# Side by side with a PWWP domain: antibody variants, one residue at a time

A proline in a surface loop sits amid heavy-chain aromatic rings in the starting model of this antibody complex. It belongs to the target, the PWWP domain of PWWP domain-containing protein 3 from *Schizosaccharomyces pombe*. Every structure and every verdict on binding here is computed, not measured.

Target sequence: NGEYVLAKMSSFPWWPARVASQKSIPTEVRERLKRNFRMDNGIFVQFLPSRDYAIISSSNVLPLTVD

Starting antibody Fv: VH: QVQLVQSGAEVKKPGASVKVSCKASGYTSKFYFINWMRQAPGQGLEWMGWIFVVVSYTTYADKFQGRVTFTLDTSISTAYMELSRLRSDDTAVYYCARDLEEGYYYFDYWGQGTLVTVSS VL: DVVMTQSPLSLPVTLGQPASISCRSSQSVVTIMGDNLLHWYLQKPGQSPQLLIYLASNRYSGVPDRFSGSGSGTDFTLKISRVEAEDVGVYYCMQGKYPPPTFGQGTKLEIK

Modelled complex:
């Protein structure tokens, strides 16, 4: 949780985000995310700086290392 | 106090490049973005892209892909914007502005602007 | 790109009278958390833009209370309850929901 990544959605370029734990997301928002994205085994991310959430398949998530 | 101070005005010929600096002070963390905007005389604001300071990751607006490069010199807290193959319609005031990594894109601090004039 | 459309583009106002500026986005700019990623800036003559309103309705520090923002989703309004001479300049809305962030065309407010 909190790891920086690049995440890709079909309507976005590769974009910085942080991995989010499901527990850290309010229940109502988590349920809305699940309805909107309909993805089993997806990774929850929070995009920066907008702070919007999405569920992204692992093949569309790349680690972003802080040096 | 957060402050962004830009380099001085530049006059360039078509085909040349320009490099504008933006020195940030008052920051204690690298968890922010430096955004670049420009404004042609009498025109509105246009976002050019940003650099995410913590990882030096850049994003460029499509219009500027291939002509603009953002870089950092972290030792002097300075971001740079370099625009190449200048044309007369690149004449504009160029601004840097900050946003925190969780800042919602609201730019609370702006540099004073750098006028770049491109004329033959 | 999300298109931001402001109206009017030119706004002459008598001192002391109210002013209202509309901003419409081509797509909803609300996050799943309910935040409207819509911000307003004022650029006074010869100056850098300055933040007035963030997240649709929050006044930035130091902004007089005669400025207010409202709206949600795609339709947003900036209001000035009583225009003063120092309010002259160009007003921009900007969305931050979808990359790239985009600005409206600007509304030039001037005293008639």
């Amino acid at each position: 949780n909190g790891e920086y990544v690049l995440a890709k959605m079909s309507s976005f370029p590769w974009w910085p985000a942080r991995v989010a734990s499901q527990k850290s997301i309010p229940t109502e928002v988590r349920e809305r995310l699940k309805r909107n994205f309909r993805m089993d085994n997806g990774i929850f991310v929070q995009f920066l700086p907008s702070r919007d959430y999405a569920i992204i398949s692992s093949s569309n998530v790349l680690p972003l290392t802080v040096d | 106090q957060v402050q962004l101070v830009q380099s001085g005005a530049e006059v360039k010929k078509p085909g040349a490049s320009v490099k504008v600096s933006c020195k940030a002070s008052g920051y204690t963390s690298k968890f922010y973005f430096i955004n670049w905007m420009r404004q042609a005389p009498g025109q509105g604001l246009e976002w050019m892209g940003w650099i995410f300071v913590v990882v030096s990751y850049t994003t460029y607006a499509d219009k500027f892909q291939g002509r603009v490069t953002f870089t950092l010199d972290t030792s002097i807290s300075t971001a740079y914007m370099e625009l190449s193959r200048l044309r007369s319609d690149d004449t504009a005031v160029y601004y840097c502005a900050r946003d925190l990594e969780e800042g919602y894109y609201y730019f609370d601090y702006w540099g004073q602007g750098t006028l770049v004039t491109v004329s033959s | 790109d999300v298109v931001m459309t402001q109206s009017p583009l030119s706004l002459p106002v008598t001192l002391g009278q109210p002013a209202s500026i509309s901003c419409r986005s081509s797509q909803s700019v609300v996050t799943i958390m309910g935040d409207n990623l819509l911000h307003w800036y004022l650029q006074k003559p010869g100056q850098s833009p300055q933040l007035l309103i963030y997240l649709a309705s929050n006044r930035y520090s130091g902004v007089p209370d005669r400025f207010s923002g409202s709206g949600s989703g795609t339709d947003f309004t900036l209001k000035i309850s009583r225009v003063e001479a120092e309010d002259v300049g160009v007003y921009y809305c900007m969305q931050g929901k979808y990359p790239p962030p985009t600005f409206g065309q600007g509304t030039k407010l001037e005293i008639k």

HC and LC mark the antibody's heavy and light chains. Numbering is sequential along each chain, with no antibody scheme applied.

## 1. HC S56R

Q: What happens when a CDR-H2 serine becomes arginine?

A: HC S56R brings a predicted gain and becomes the running best. Serine has no stable partner, whereas arginine reaches target D67 and forms a salt bridge, a likely source of the benefit. HC W50 also picks up target P49, and HC V55 meets target Y4.

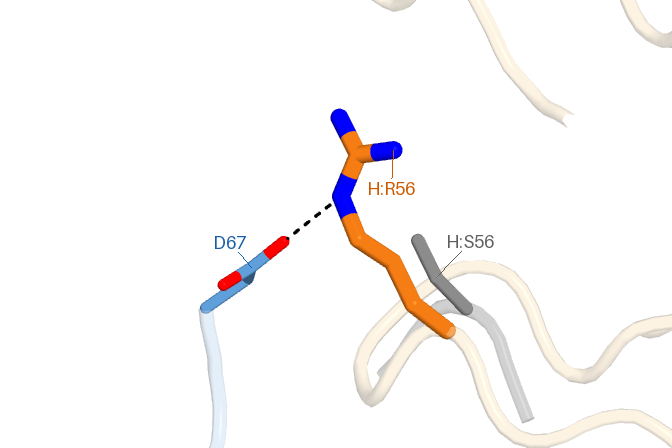
HC S56R beside target D67, with the old side chain gray, the new one orange and the target blue. These views use one predicted model apiece and draw its polar contacts as dashes; some don't hold up in repeat predictions, and the text doesn't count them.

## 2. LC M33L

Q: Can leucine stand in for methionine in CDR-L1?

A: LC M33L is computed to be neutral and is not kept. Methionine lies against target P26, V29 and Y53. The shorter, branched leucine retains the last two but misses P26, apparently at little cost.

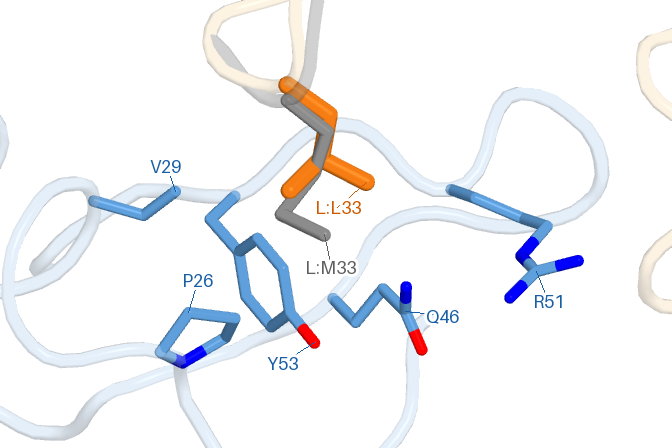
LC M33L with target P26, V29 and Y53.

## 3. HC Y57Q

Q: How does glutamine compare with tyrosine in CDR-H2?

A: HC Y57Q runs level in silico, so tyrosine stays. The ring rests on target L6 and P16; glutamine covers both and adds target L64. An aromatic group seems optional here.

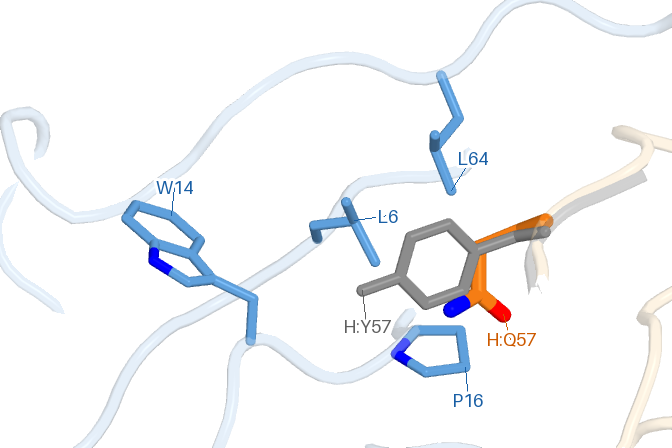
HC Y57Q with target L6, P16 and L64.

## 4. HC Y105G

Q: What follows from removing a CDR-H3 side chain altogether?

A: HC Y105G outperforms the running best in silico and is carried forward. Tyrosine leans on target P49, which glycine only grazes. HC D99 also slips off that proline, but HC E102 gains a salt bridge to target R18 and a backbone hydrogen bond with target R51. Less bulk or more flexibility may let the loop settle differently.

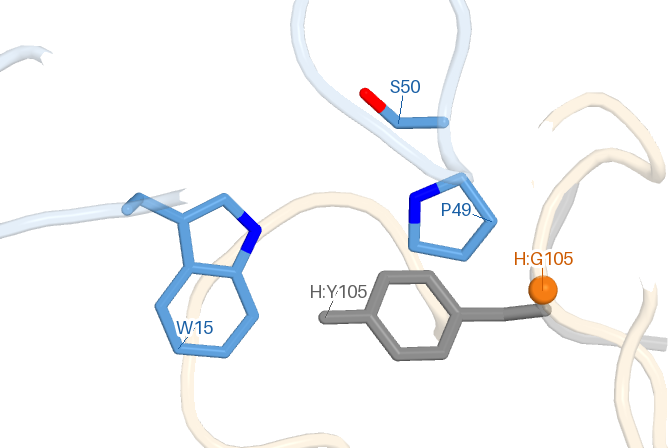
HC Y105G with target W15, P49 and S50.

## 5. HC E101I

Q: What if a charged CDR-H3 residue turns hydrophobic?

A: HC E101I makes no clear predicted difference, and glutamate remains. Isoleucine still touches target Y4 but gives up the hydrogen bond to it and the salt bridge to target R18. Those polar bonds may only just repay the cost of stripping water from glutamate.

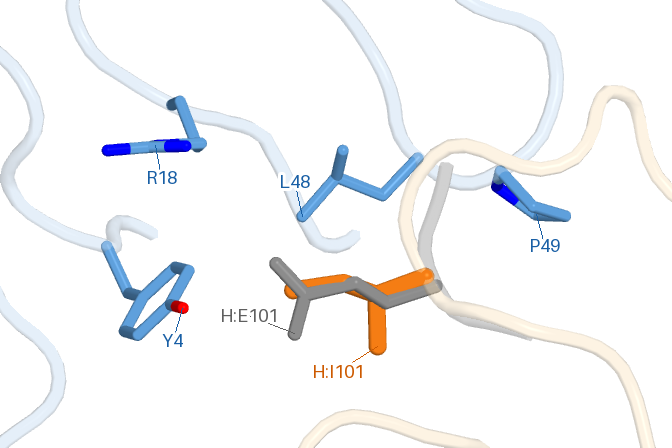
HC E101I with target Y4, R18, L48 and P49.

## 6. HC G105P

Q: How does proline fare in place of the new glycine?

A: HC G105P produces a large predicted loss, so glycine stays. Proline restores contact with target P49, yet HC E102 loses its hold on target R51, backbone hydrogen bond included. Both tyrosine and proline touch P49 more than glycine does, and both trail it, suggesting that space or backbone freedom matters more than that contact.

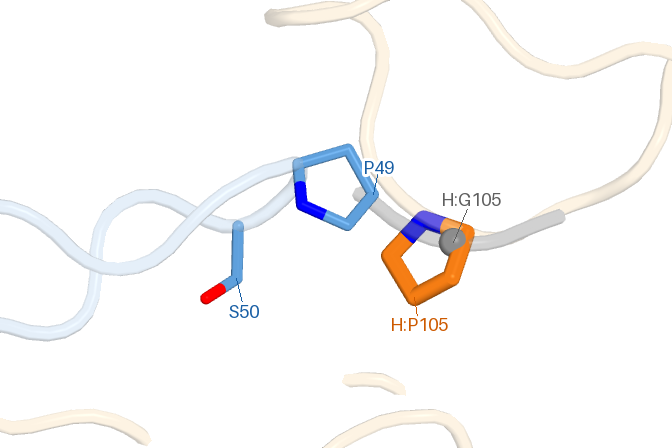
HC G105P with target P49 and S50.

## 7. HC V55E

Q: What does a negative charge do at a nonpolar CDR-H2 position?

A: HC V55E is about even in silico and is set aside. Valine nestles among target Y4, L64 and V66, while glutamate keeps only L64. Nearby, HC F52 trades target P16 and L48 for L64. The contacts do not explain why this comes so cheaply.

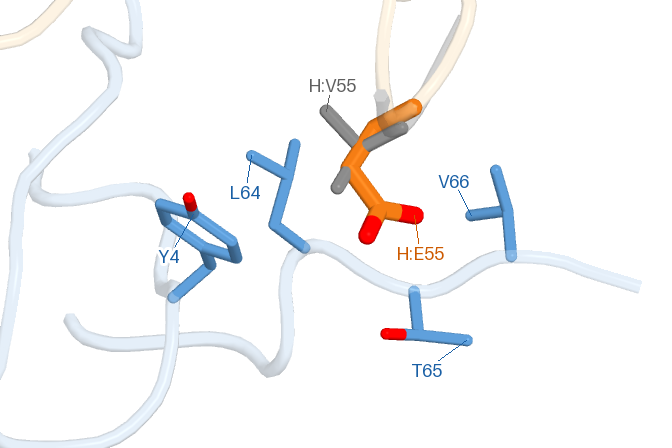
HC V55E with target Y4, L64, T65 and V66.

## 8. HC D99T

Q: How does threonine compare with aspartate at the base of CDR-H3?

A: HC D99T is computed to be favorable and joins the running best. Aspartate scarcely reaches target P49, whereas threonine sits against it, and HC E101 gains target L48. An uncharged side chain with a methyl group plausibly suits the nonpolar proline ring better than a carboxylate does.

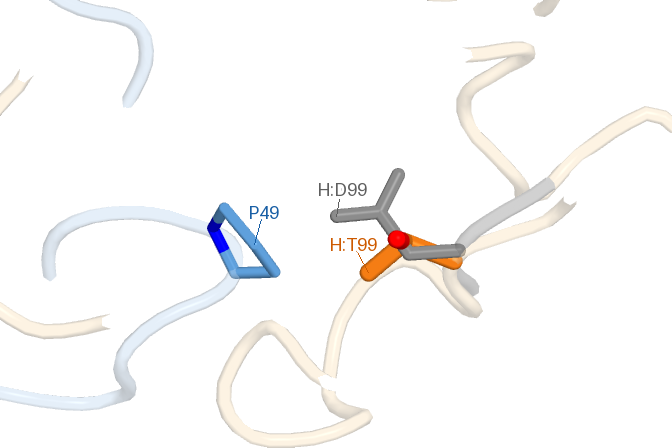
HC D99T with target P49.

## 9. LC M33S

Q: What if the CDR-L1 methionine becomes small and polar?

A: LC M33S leaves the prediction about where it was, and methionine is retained. Serine loses target P26 and merely brushes V29, R32 and Y53. Elsewhere, HC K30 gains a salt bridge to target D67. With leucine also neutral, this position appears permissive.

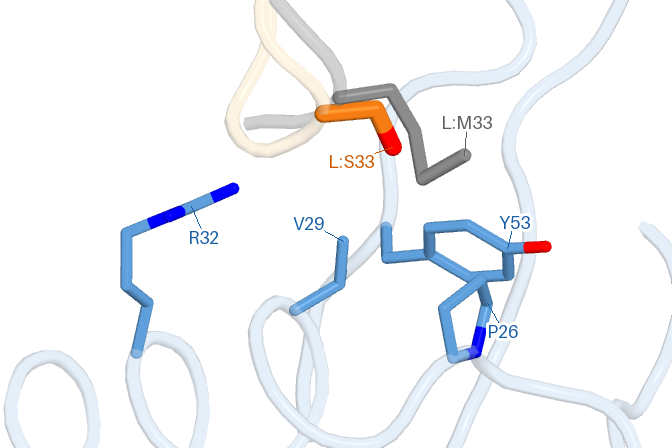
LC M33S with target P26, V29, R32 and Y53.

## 10. HC E102D

Q: Does the length of this CDR-H3 acid matter?

A: HC E102D is a computed draw, leaving the running best unchanged. Both acids lie against target R51, so losing a methylene preserves the charge and the partner.

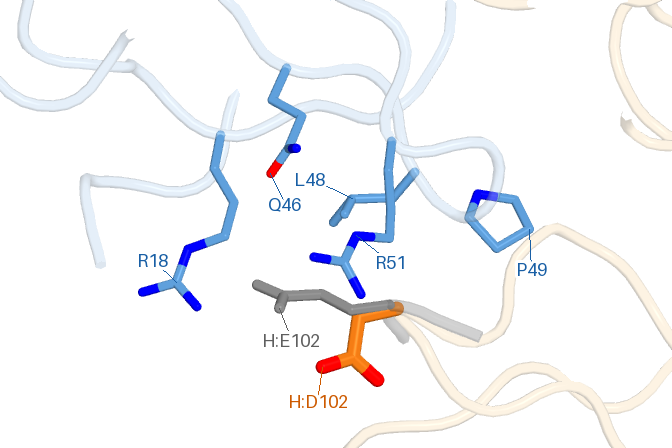
HC E102D with target R18, Q46 and R51.

## 11. HC Y104P

Q: What is the effect of proline at CDR-H3 position 104?

A: HC Y104P underperforms in silico and is dropped. Tyrosine makes a backbone-to-backbone hydrogen bond with target P49 and both touches and hydrogen-bonds to target R51. Proline keeps only a faint contact with P49. Lacking a backbone NH and a long side chain, it probably cannot supply either attachment.

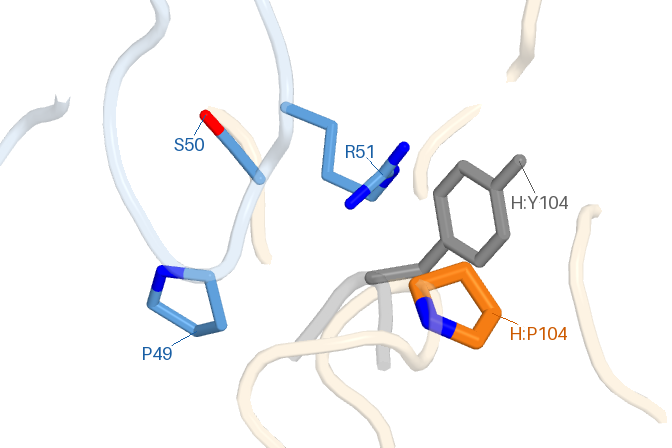
HC Y104P with target P49, S50 and R51.

## 12. HC V54L

Q: What does a longer aliphatic side chain do in CDR-H2?

A: With HC V54L there is neither a clear predicted gain nor a loss, and valine stays. Leucine keeps target Y4 and adds V66, but the backbone hydrogen bond with target D67 disappears. These changes may offset each other.

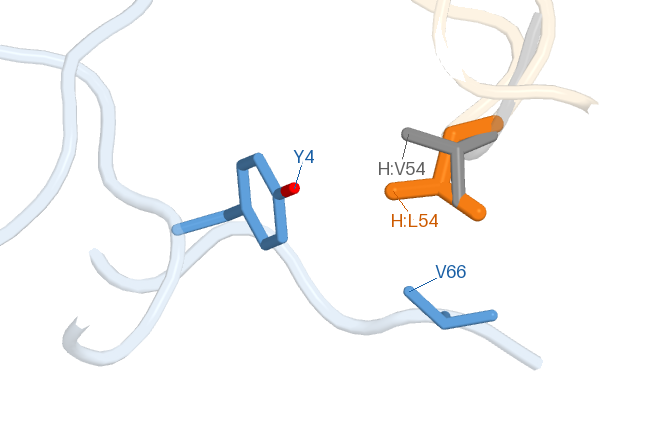
HC V54L with target Y4 and V66.

## 13. LC L37N

Q: Can asparagine take the place of a similarly sized CDR-L1 leucine?

A: LC L37N is computed to be unfavorable, so leucine is kept. Leucine presses against target S50, while asparagine hardly meets it. Although serine is polar, this stretch of the target seems to prefer a snug nonpolar cover to an amide that finds no hydrogen bond there.

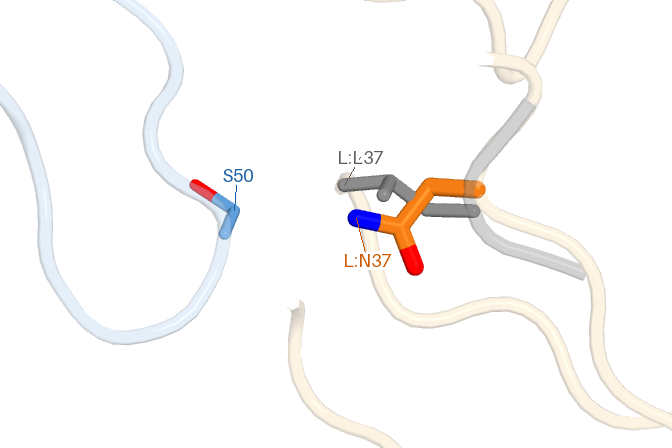
LC L37N with target S50.

## 14. HC G103S

Q: What happens when the glycine at CDR-H3 position 103 gains a side chain?

A: HC G103S roughly matches the running best in silico and is not adopted. Neither residue does more than skim target P49, and the added hydroxyl finds no target partner.

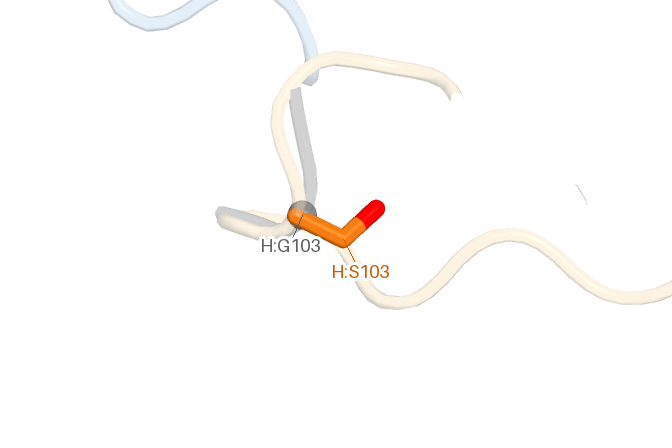
HC G103S, with no target residue near enough to draw.

## The overall best

The best design carries the replacements HC S56R, Y105G and D99T, which together give a large predicted gain over the start and a confidently modelled interface.

Final Fv: VH: QVQLVQSGAEVKKPGASVKVSCKASGYTSKFYFINWMRQAPGQGLEWMGWIFVVVRYTTYADKFQGRVTFTLDTSISTAYMELSRLRSDDTAVYYCARTLEEGYGYFDYWGQGTLVTVSS VL: DVVMTQSPLSLPVTLGQPASISCRSSQSVVTIMGDNLLHWYLQKPGQSPQLLIYLASNRYSGVPDRFSGSGSGTDFTLKISRVEAEDVGVYYCMQGKYPPPTFGQGTKLEIK

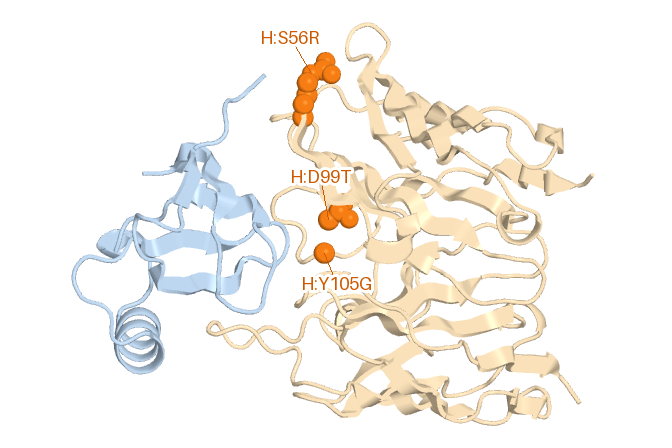
The final complex, with the target pale blue, the antibody pale orange and side chains that differ from the start as orange spheres.

## What this target wants

The predictions favor a close fit around target P49, S50 and R51: uncharged threonine at HC 99, glycine at HC 105, tyrosine with its hydrogen bonds at HC 104, and nonpolar leucine at LC 37. They also favor arginine at HC 56, opposite target D67.

The modelled interface further rests on aromatic HC F33, W50 and F52 across target Y4, W15, P16, L48 and P49, on LC I32 against the target's helix, and on LC K97 paired with target D52. No variant tests those positions.

LC 33 and HC 54, 55, 57, 101, 102 and 103 tolerate the replacements tried without benefiting. The predictions argue against proline at HC 104 or 105, a bulky ring at HC 105, aspartate at HC 99 and asparagine at LC 37.